# Side-chain swaps in a minibinder against a Leucobacter protein-tyrosine-phosphatase

The starting design was an 88-residue minibinder that laid its first two helices against a protein-tyrosine-phosphatase from Leucobacter. All structures and effects on binding here were computed, not measured, with each outcome reflecting a prediction model's judgment of the interface.

Target sequence: MSTVDPIRPFRISFVCSGNICRSPMGEVVLRSLAEQAGLGERFVVTSRGTHGYHVGDPADPRTLVALAECGYDGSAHRAAQVSPADIEQHDLLIALDRGHERRLRSLGADPRRLSLLTAFDPERPADPDVFDPYYSDQHSFDEVLAQVERSSAVLLDRLVARMEE

Starting design: GLGILEAFKSHLEMYLKNDEDVDRENLYKQFKAVVEVVFADDEKAKEEYLKLIEEYKEKFKTSKELIEAYLEVVDAIIERLKKKEASQ

This is the structural model for those sequences.
């Protein structure tokens, strides 16, 4: 009965600074895309912050608004700071910008398991950093979500392709 | 609606608990987004609350004073929404 054996899920975490604006979008979007594709049991999707300013807080209200307008529900998210255990436990870490990437490397992340989110952006932006919308308006949150969505769709496709080989 | 408002309330409460000096303009932008969604189908209430929260930003000079004022408004909106749901 090998066709019903448990599958060890692929563990992936999105990382930004405070874990209230950008990385919760990645977590919620990728989890939702995987579930819609019938792959919810194949992935464990989390998000973390490089800093602890907001540990325990829900996502920024503007992140929740952007998500809700696109049909996602981010209301269960609670901010958490990345730990050495997280780095060891995740198969892939997705940094929202180069500052996050550098911080994760300084904490011991294997560069072979670390990528910028925009590496998967089909629009190939000249700026590899996902803009930090915290001090901006709702339009910026909506644009960041659109970038997260298209990048996560490509990311999921690549992960699925690897599983089929 | 109510879930997004409760998330904003949680942020405000944590700012007070931690005695944080937060950017008053950013607090306003957060509350503006909440009001626009909560009252998407009630233009009169939307306009009234947007005006009120902007006036409070100008009136209260410290982040602590503004947070406390915004918490009172948030609680009033929550009570309004609960009464509206209960009447259905």
């Amino acid at each position: 009965m090998s066709t019903v054996d448990p599958i060890r899920p692929f563990r992936i975490s999105f990382v930004c600074s405070g874990n209230i604006c950008r990385s919760p979008m990645g977590e919620v979007v990728l989890r939702s895309l995987a579930e819609q594709a019938g792959l919810g049991e194949r992935f464990v999707v989390t998000s973390r912050g490089t800093h602890g300013y907001h540990v325990g807080d829900p996502a920024d209200p503007r992140t929740l608004v952007a998500l809700a307008e696109c049909g996602y529900d981010g209301s269960a998210h609670r901010a958490a700071q990345v730990s050495p255990a997280d780095i060891e436990q995740h198969d892939l870490l997705i940094a929202l910008d180069r500052g996050h990437e550098r911080r994760l490397r300084s904490l011991g992340a294997d560069p072979r398991r670390l990528s910028l989110l925009t590496a998967f952006d089909p629009e190939r932006p000249a700026d590899p950093d996902v803009f930090d919308p915290y001090y901006s308006d709702q339009h910026s949150f909506d644009e960041v979500l659109a970038q997260v969505e298209r990048s996560s769709a490509v990311l999921l496709d690549r992960l699925v392709a690897r599983m089929e080989e | 609606g109510l879930g997004i408002l409760e998330a904003f309330k949680s942020h405000l409460e944590m700012y007070l608990k931690n005695d944080e000096d937060v950017d008053r303009e950013n607090l306003y932008k957060q509350f503006k987004a909440v009001v626009e969604v909560v009252f998407a189908d009630d233009e009169k209430a939307k306009e009234e609350y947007l005006k009120l929260i902007e006036e409070y930003k100008e009136k209260f000079k410290t982040s602590k004073e503004l947070i406390e004022a915004y918490l009172e408004v948030v609680d009033a909106i929550i009570e309004r929404l609960k009464k509206k749901e209960a009447s259905q």

On binder helix 1, Ile4 rested against target Leu64 and Val65, Ala7 and Ser10 against target Pro58, and Phe8 against target Pro61. Binder His11 lay among target Ile20, Asp57 and Pro61 and hydrogen-bonded to the target backbone at Pro58 and Ala59.

On binder helix 2, Asn26, Lys29 and Gln30 hydrogen-bonded to the target's Arg62, Tyr135 backbone and Asp60, respectively. Binder Val34 and Val37 covered target Pro61 and Val65.

## K29Q

K29Q left predicted binding about the same. The shorter glutamine gave up the hydrogen bond to the target's Tyr135 backbone and only grazed its Asp137. Bonds to target Arg62 and Asp60 also disappeared, perhaps offset by new packing on its His54, Asp60 and Val65. The starting design was retained.

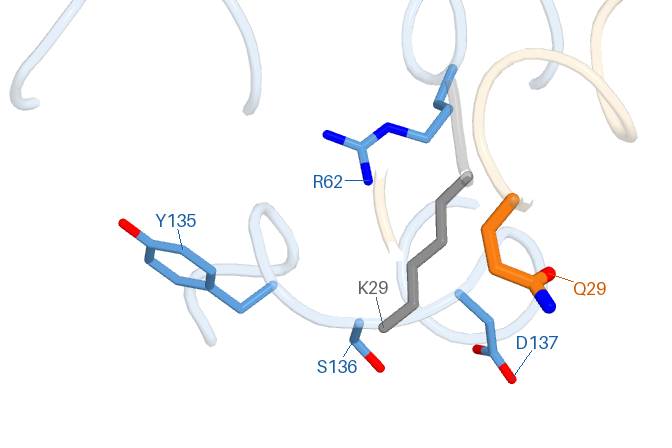
K29Q, with the old side chain in gray, the new one in orange, and target Arg62, Tyr135 and Asp137 in blue. Each close-up shows one of several predicted models, with close polar atoms joined by dashes; the discussion ignores those that don't recur across predictions.

## A7S and E20F

With A7S and E20F, predicted binding was far weaker, and the binder could not be placed reliably. Binder Ala7 had sat against target Pro58, while Glu20, in a binder loop, had only brushed target Tyr53. A hydroxyl may suit the nonpolar proline ring poorly, but neither swap was tested alone.

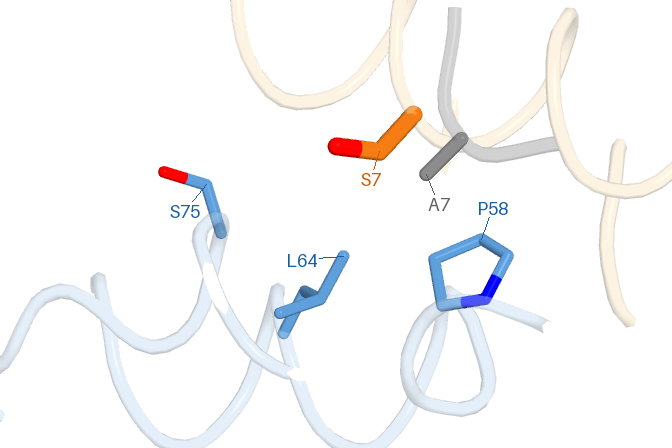
A7S beside target Pro58, Leu64 and Ser75.

## S10H

S10H strengthened predicted binding and was carried forward. Serine on helix 1 had touched only target Pro58. Histidine kept that contact and also reached target Asp57, packing against it and forming a hydrogen bond. Its longer reach toward the carboxylate plausibly outweighed the loss of binder Gln30's bond to target Asp60.

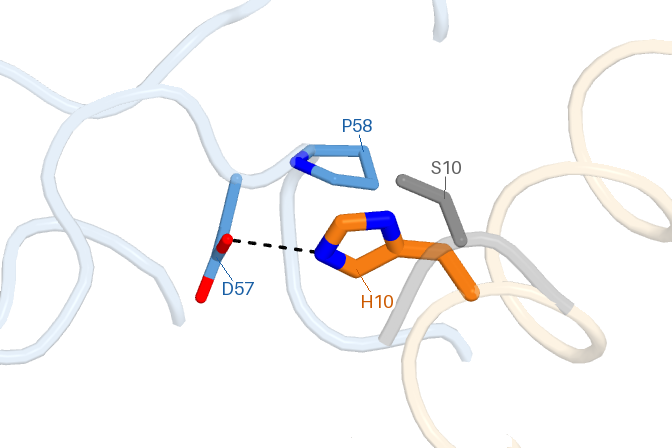
S10H with target Asp57 and Pro58.

## G3L and V37E

Pairing G3L with V37E made little difference to predicted binding, and neither was kept. On helix 1, leucine settled against target Ser75, which glycine had hardly reached. On helix 2, glutamate still touched target Val65 but brought a negative charge near target Glu69, where valine had packed. Added contact and repulsion may have cancelled.

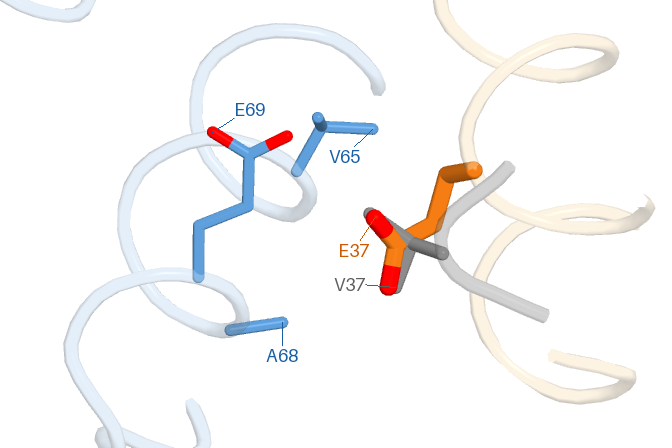
V37E near target Val65, Ala68 and Glu69.

## A7R and F8N

A7R with F8N gave much weaker predicted binding and no dependable bound arrangement. The original helix 1 residues had covered target Pro58 and Pro61. A bulky charged group and a small polar amide probably matched those rings poorly, although their effects could not be separated.

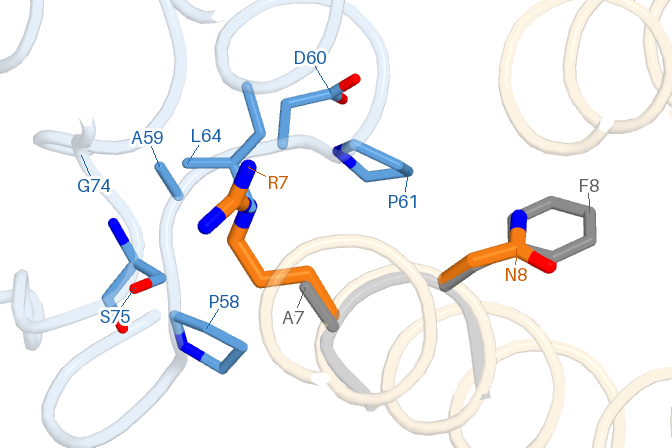
A7R and F8N laid onto the earlier design's pose, near target Pro58, Pro61 and Leu64.

## A7K and V37F

The variant carrying A7K and V37F was predicted to bind far more weakly, and its position on the target was uncertain. Binder Ala7 had fitted against target Pro58, and binder Val37 against target Val65 and Glu69. Either larger replacement might have crowded the interface.

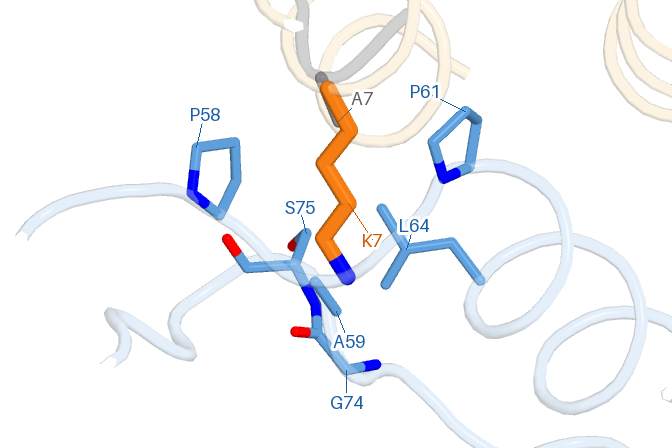
A7K overlaid on the earlier design's pose, with target Pro58, Leu64 and Ser75.

## A7V and V34K

After A7V and V34K, predicted binding was again far weaker, with no trustworthy placement. Branched valine may have fitted poorly against target Pro58, and it favors helices less than alanine does. However, lysine also added charge where binder Val34 had skimmed the nonpolar target residues Pro61 and Val65.

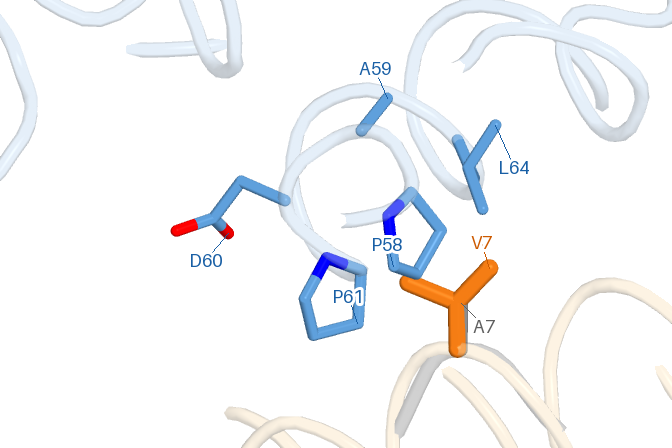
A7V laid onto the earlier design's pose, beside target Pro58, Pro61 and Leu64.

## I4W

I4W alone made predicted binding far weaker. On helix 1, tryptophan kept isoleucine's contact with target Leu64 and extended to target Ala68. Binder Tyr15 gained a hydrogen bond to target Tyr134, while binder Ala33 lost touch with target Gln138. These contacts did not explain so large a decline.

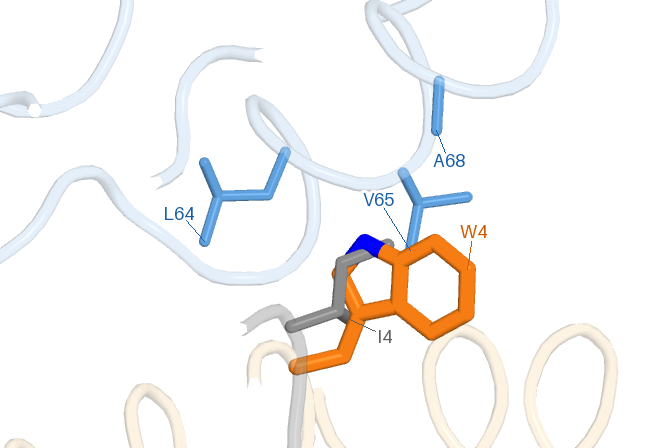
I4W with target Leu64, Val65 and Ala68.

## I4V and H10F

Combining I4V and H10F greatly weakened predicted binding and left the binder's placement unresolved. Valine shortened the side chain that had met target Leu64, and phenylalanine could not reproduce histidine's hydrogen bond to target Asp57. Either change could have been responsible.

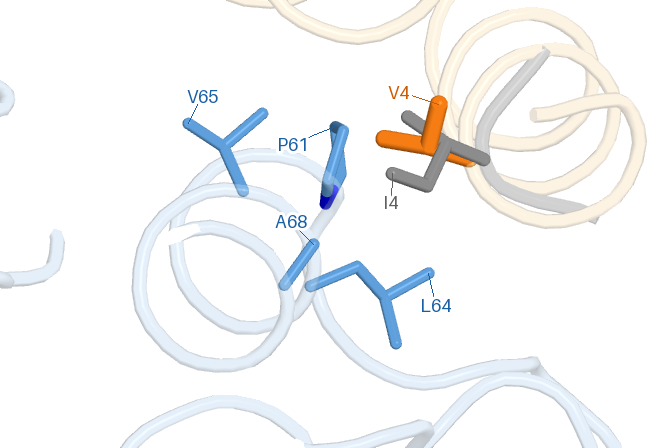
I4V overlaid on the earlier design's pose, near target Pro61, Leu64 and Val65.

## K29F and A40K

K29F and A40K together produced stronger predicted binding, and both joined S10H in the best design so far. Neither position had held a steady target contact just before the swaps. Now Phe29 on binder helix 2 lay against target Asp137, and Lys40 in a binder loop formed a salt bridge with target Glu69. Binder Gln30 also regained its bond to target Asp60. Packing, charge pairing or both may have helped.

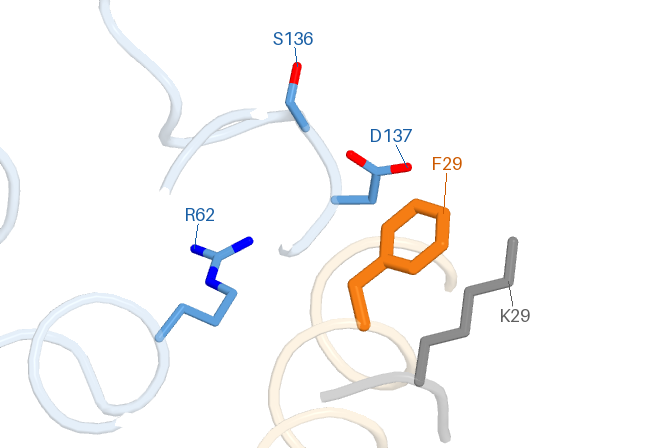
K29F beside target Arg62, Ser136 and Asp137.

## M14K

With M14K, predicted binding grew stronger, and the swap was kept. Methionine on helix 1 had scarcely met target Asp57. Lysine formed a salt bridge with it, packed against it and target Tyr53, and hydrogen-bonded to that tyrosine's backbone. Binder Glu20 also engaged the tyrosine. A flexible, positive side chain appeared well matched to this loop's carboxylate and backbone oxygens.

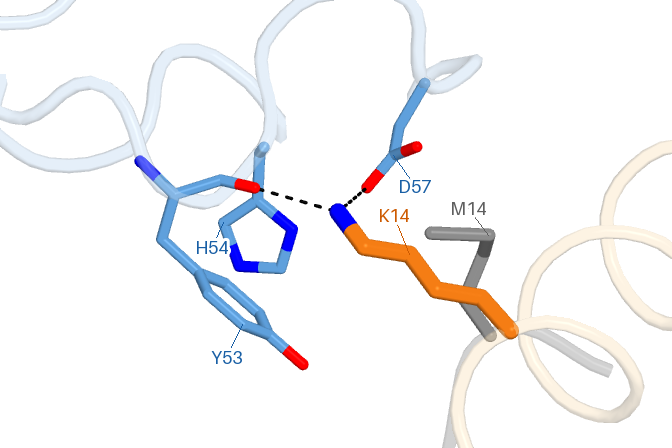
M14K with target Tyr53, His54 and Asp57.

## F8W

F8W weakened predicted binding and was dropped. Both aromatic side chains reached from helix 1 to target Pro61, so the contacts offered no explanation. The larger ring found no additional partner.

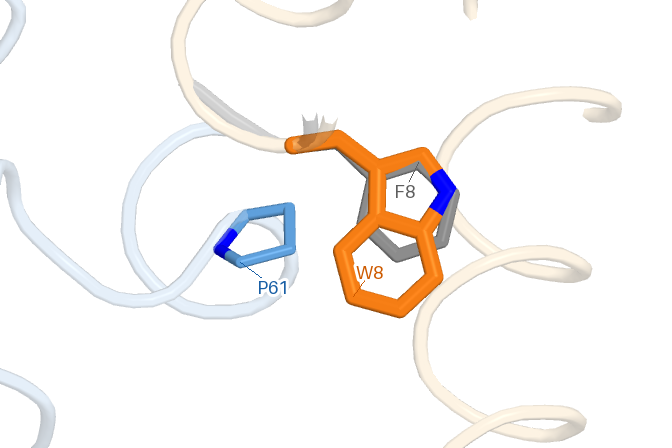
F8W next to target Pro61.

## E25Q and N26P

E25Q with N26P made predicted binding far stronger, and this variant became the best design so far. Binder position 25 had no lasting target contact in either form. At binder position 26, proline gave up asparagine's hydrogen bond to target Arg62 but spread its packing from target Tyr134 to include Tyr135. Binder Ile4, Phe29 and Gln30 gained contacts, while binder Glu20 released target Tyr53.

Proline packs well against aromatic rings and may also have steadied the beginning of helix 2. That made it the likelier contributor, though no variant isolated it.

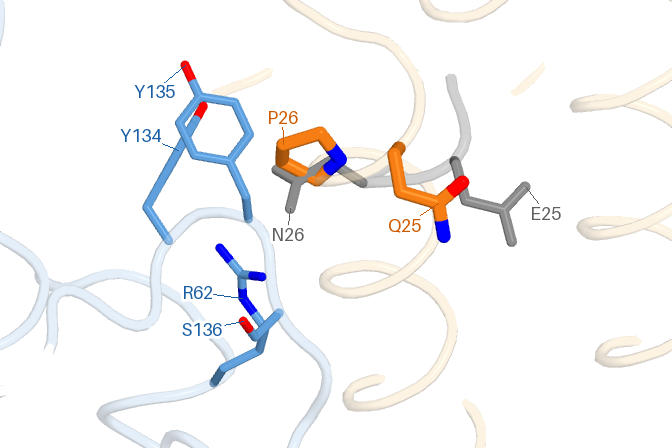
N26P and E25Q with target Arg62, Tyr134 and Tyr135.

## A7K and P26N

A7K plus P26N led to far weaker predicted binding, without a credible bound position. The swaps removed the alanine on target Pro58 and the proline on target Tyr134 and Tyr135. Earlier designs had docked with binder Asn26, so the lysine was the more likely cause of the lost placement.

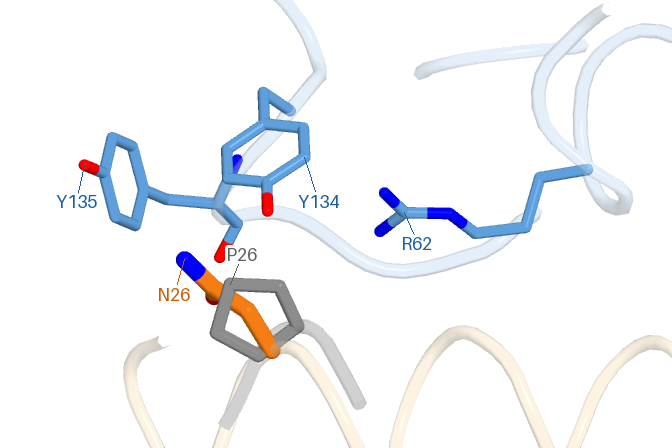
P26N laid onto the earlier design's pose, beside target Arg62, Tyr134 and Tyr135.

## A7M and F29M

For A7M with F29M, predicted binding was weaker. Binder Met7 kept contact with target Pro58 and reached target Leu64 and Ser75, but binder Ile4 lost target Pro61 and Val65. Binder Met29 touched only target Asp137, whereas phenylalanine had spanned Tyr135 through Asp137. A nudged helix 1 or the loss of the broad ring could account for the result.

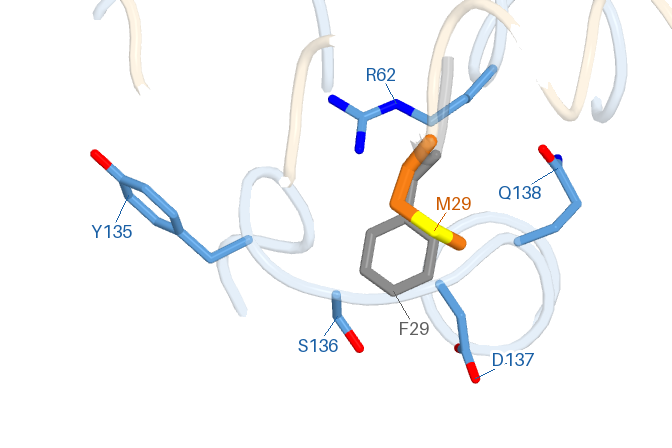
F29M near target Tyr135, Ser136 and Asp137.

## H11Y and K44E

H11Y and K44E left predicted binding essentially unchanged and were not adopted. On helix 1, tyrosine preserved the hydrogen bond to the target's Pro58 backbone, lost the one to its Ala59, and exchanged packing on target Ile20 for Pro61. Renewed contact between binder Glu20 and target Tyr53 may have compensated. Position 44 on binder helix 3 had no stable target partner either way.

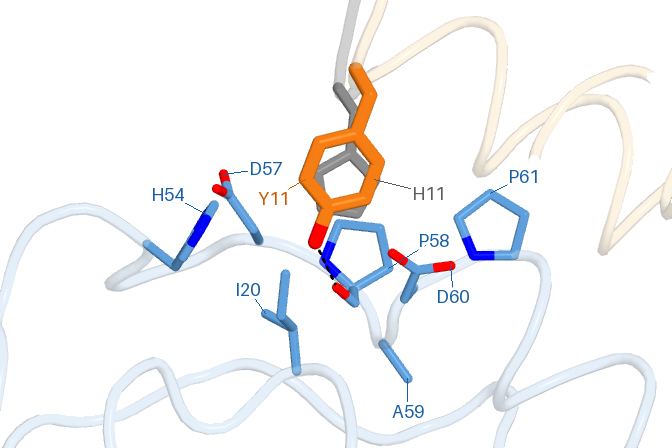
H11Y among target Ile20, Asp57, Pro58, Ala59 and Pro61.

## D41R

D41R had no appreciable effect on predicted binding and was not kept. Neither side chain at this binder loop position engaged the target consistently, which probably explained why reversing the charge mattered so little.

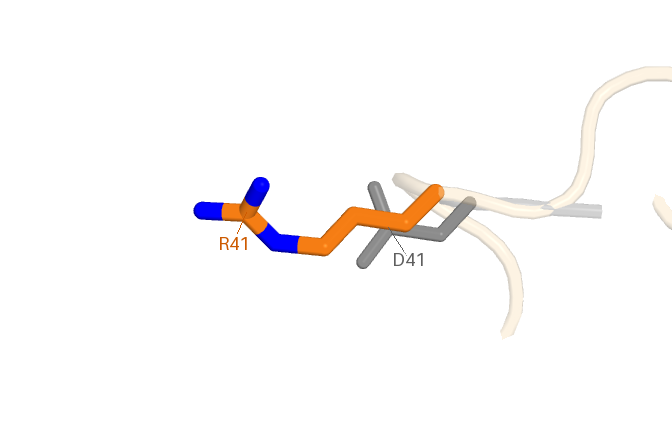
D41R, with no target residue close enough to be drawn.

## The design with S10H, M14K, E25Q, N26P, K29F and A40K

The best design overall carried these six swaps. Its interface was modelled with confidence, and its predicted binding was far stronger than that of the starting design.

Final design: GLGILEAFKHHLEKYLKNDEDVDRQPLYFQFKAVVEVVFKDDEKAKEEYLKLIEEYKEKFKTSKELIEAYLEVVDAIIERLKKKEASQ

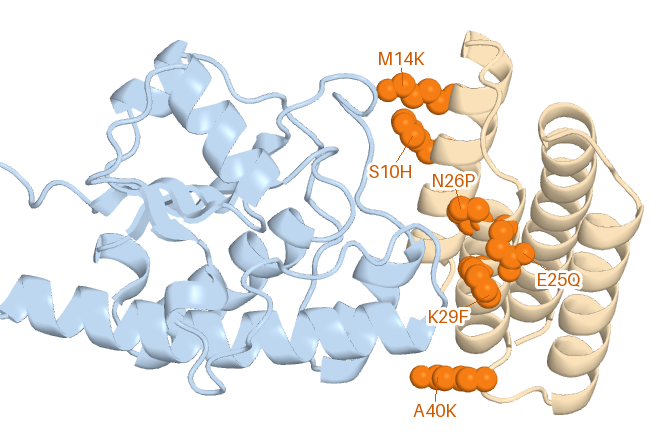
The whole final complex, with the target pale blue, the binder pale orange, and side chains that differ from the start as orange spheres.

## What this target wants from a binder

The predictions favored nonpolar cover over target Pro58, Pro61, Leu64 and Val65, supplied by binder Ile4, Ala7, Phe8, Val34 and Val37. Beside that patch they favored hydrogen-bond donors and positive charge: binder His10 and Lys14 met target Asp57, binder His11 and Lys14 bonded to the surrounding loop's backbone, and binder Gln30 bonded to target Asp60. Rings appeared to suit the target loop from Tyr134 to Asp137, where binder Pro26 and Phe29 lay. The case for binder Lys40 was less certain, since it was never tested alone and its salt bridge was not among the final contacts.

The predictions disfavored tryptophan at binder positions 4 and 8, even where it added contact. They also pointed to keeping alanine at binder position 7: every variant that replaced it, whether with a polar, charged or larger nonpolar residue, had weaker predicted binding, although each also carried a second swap.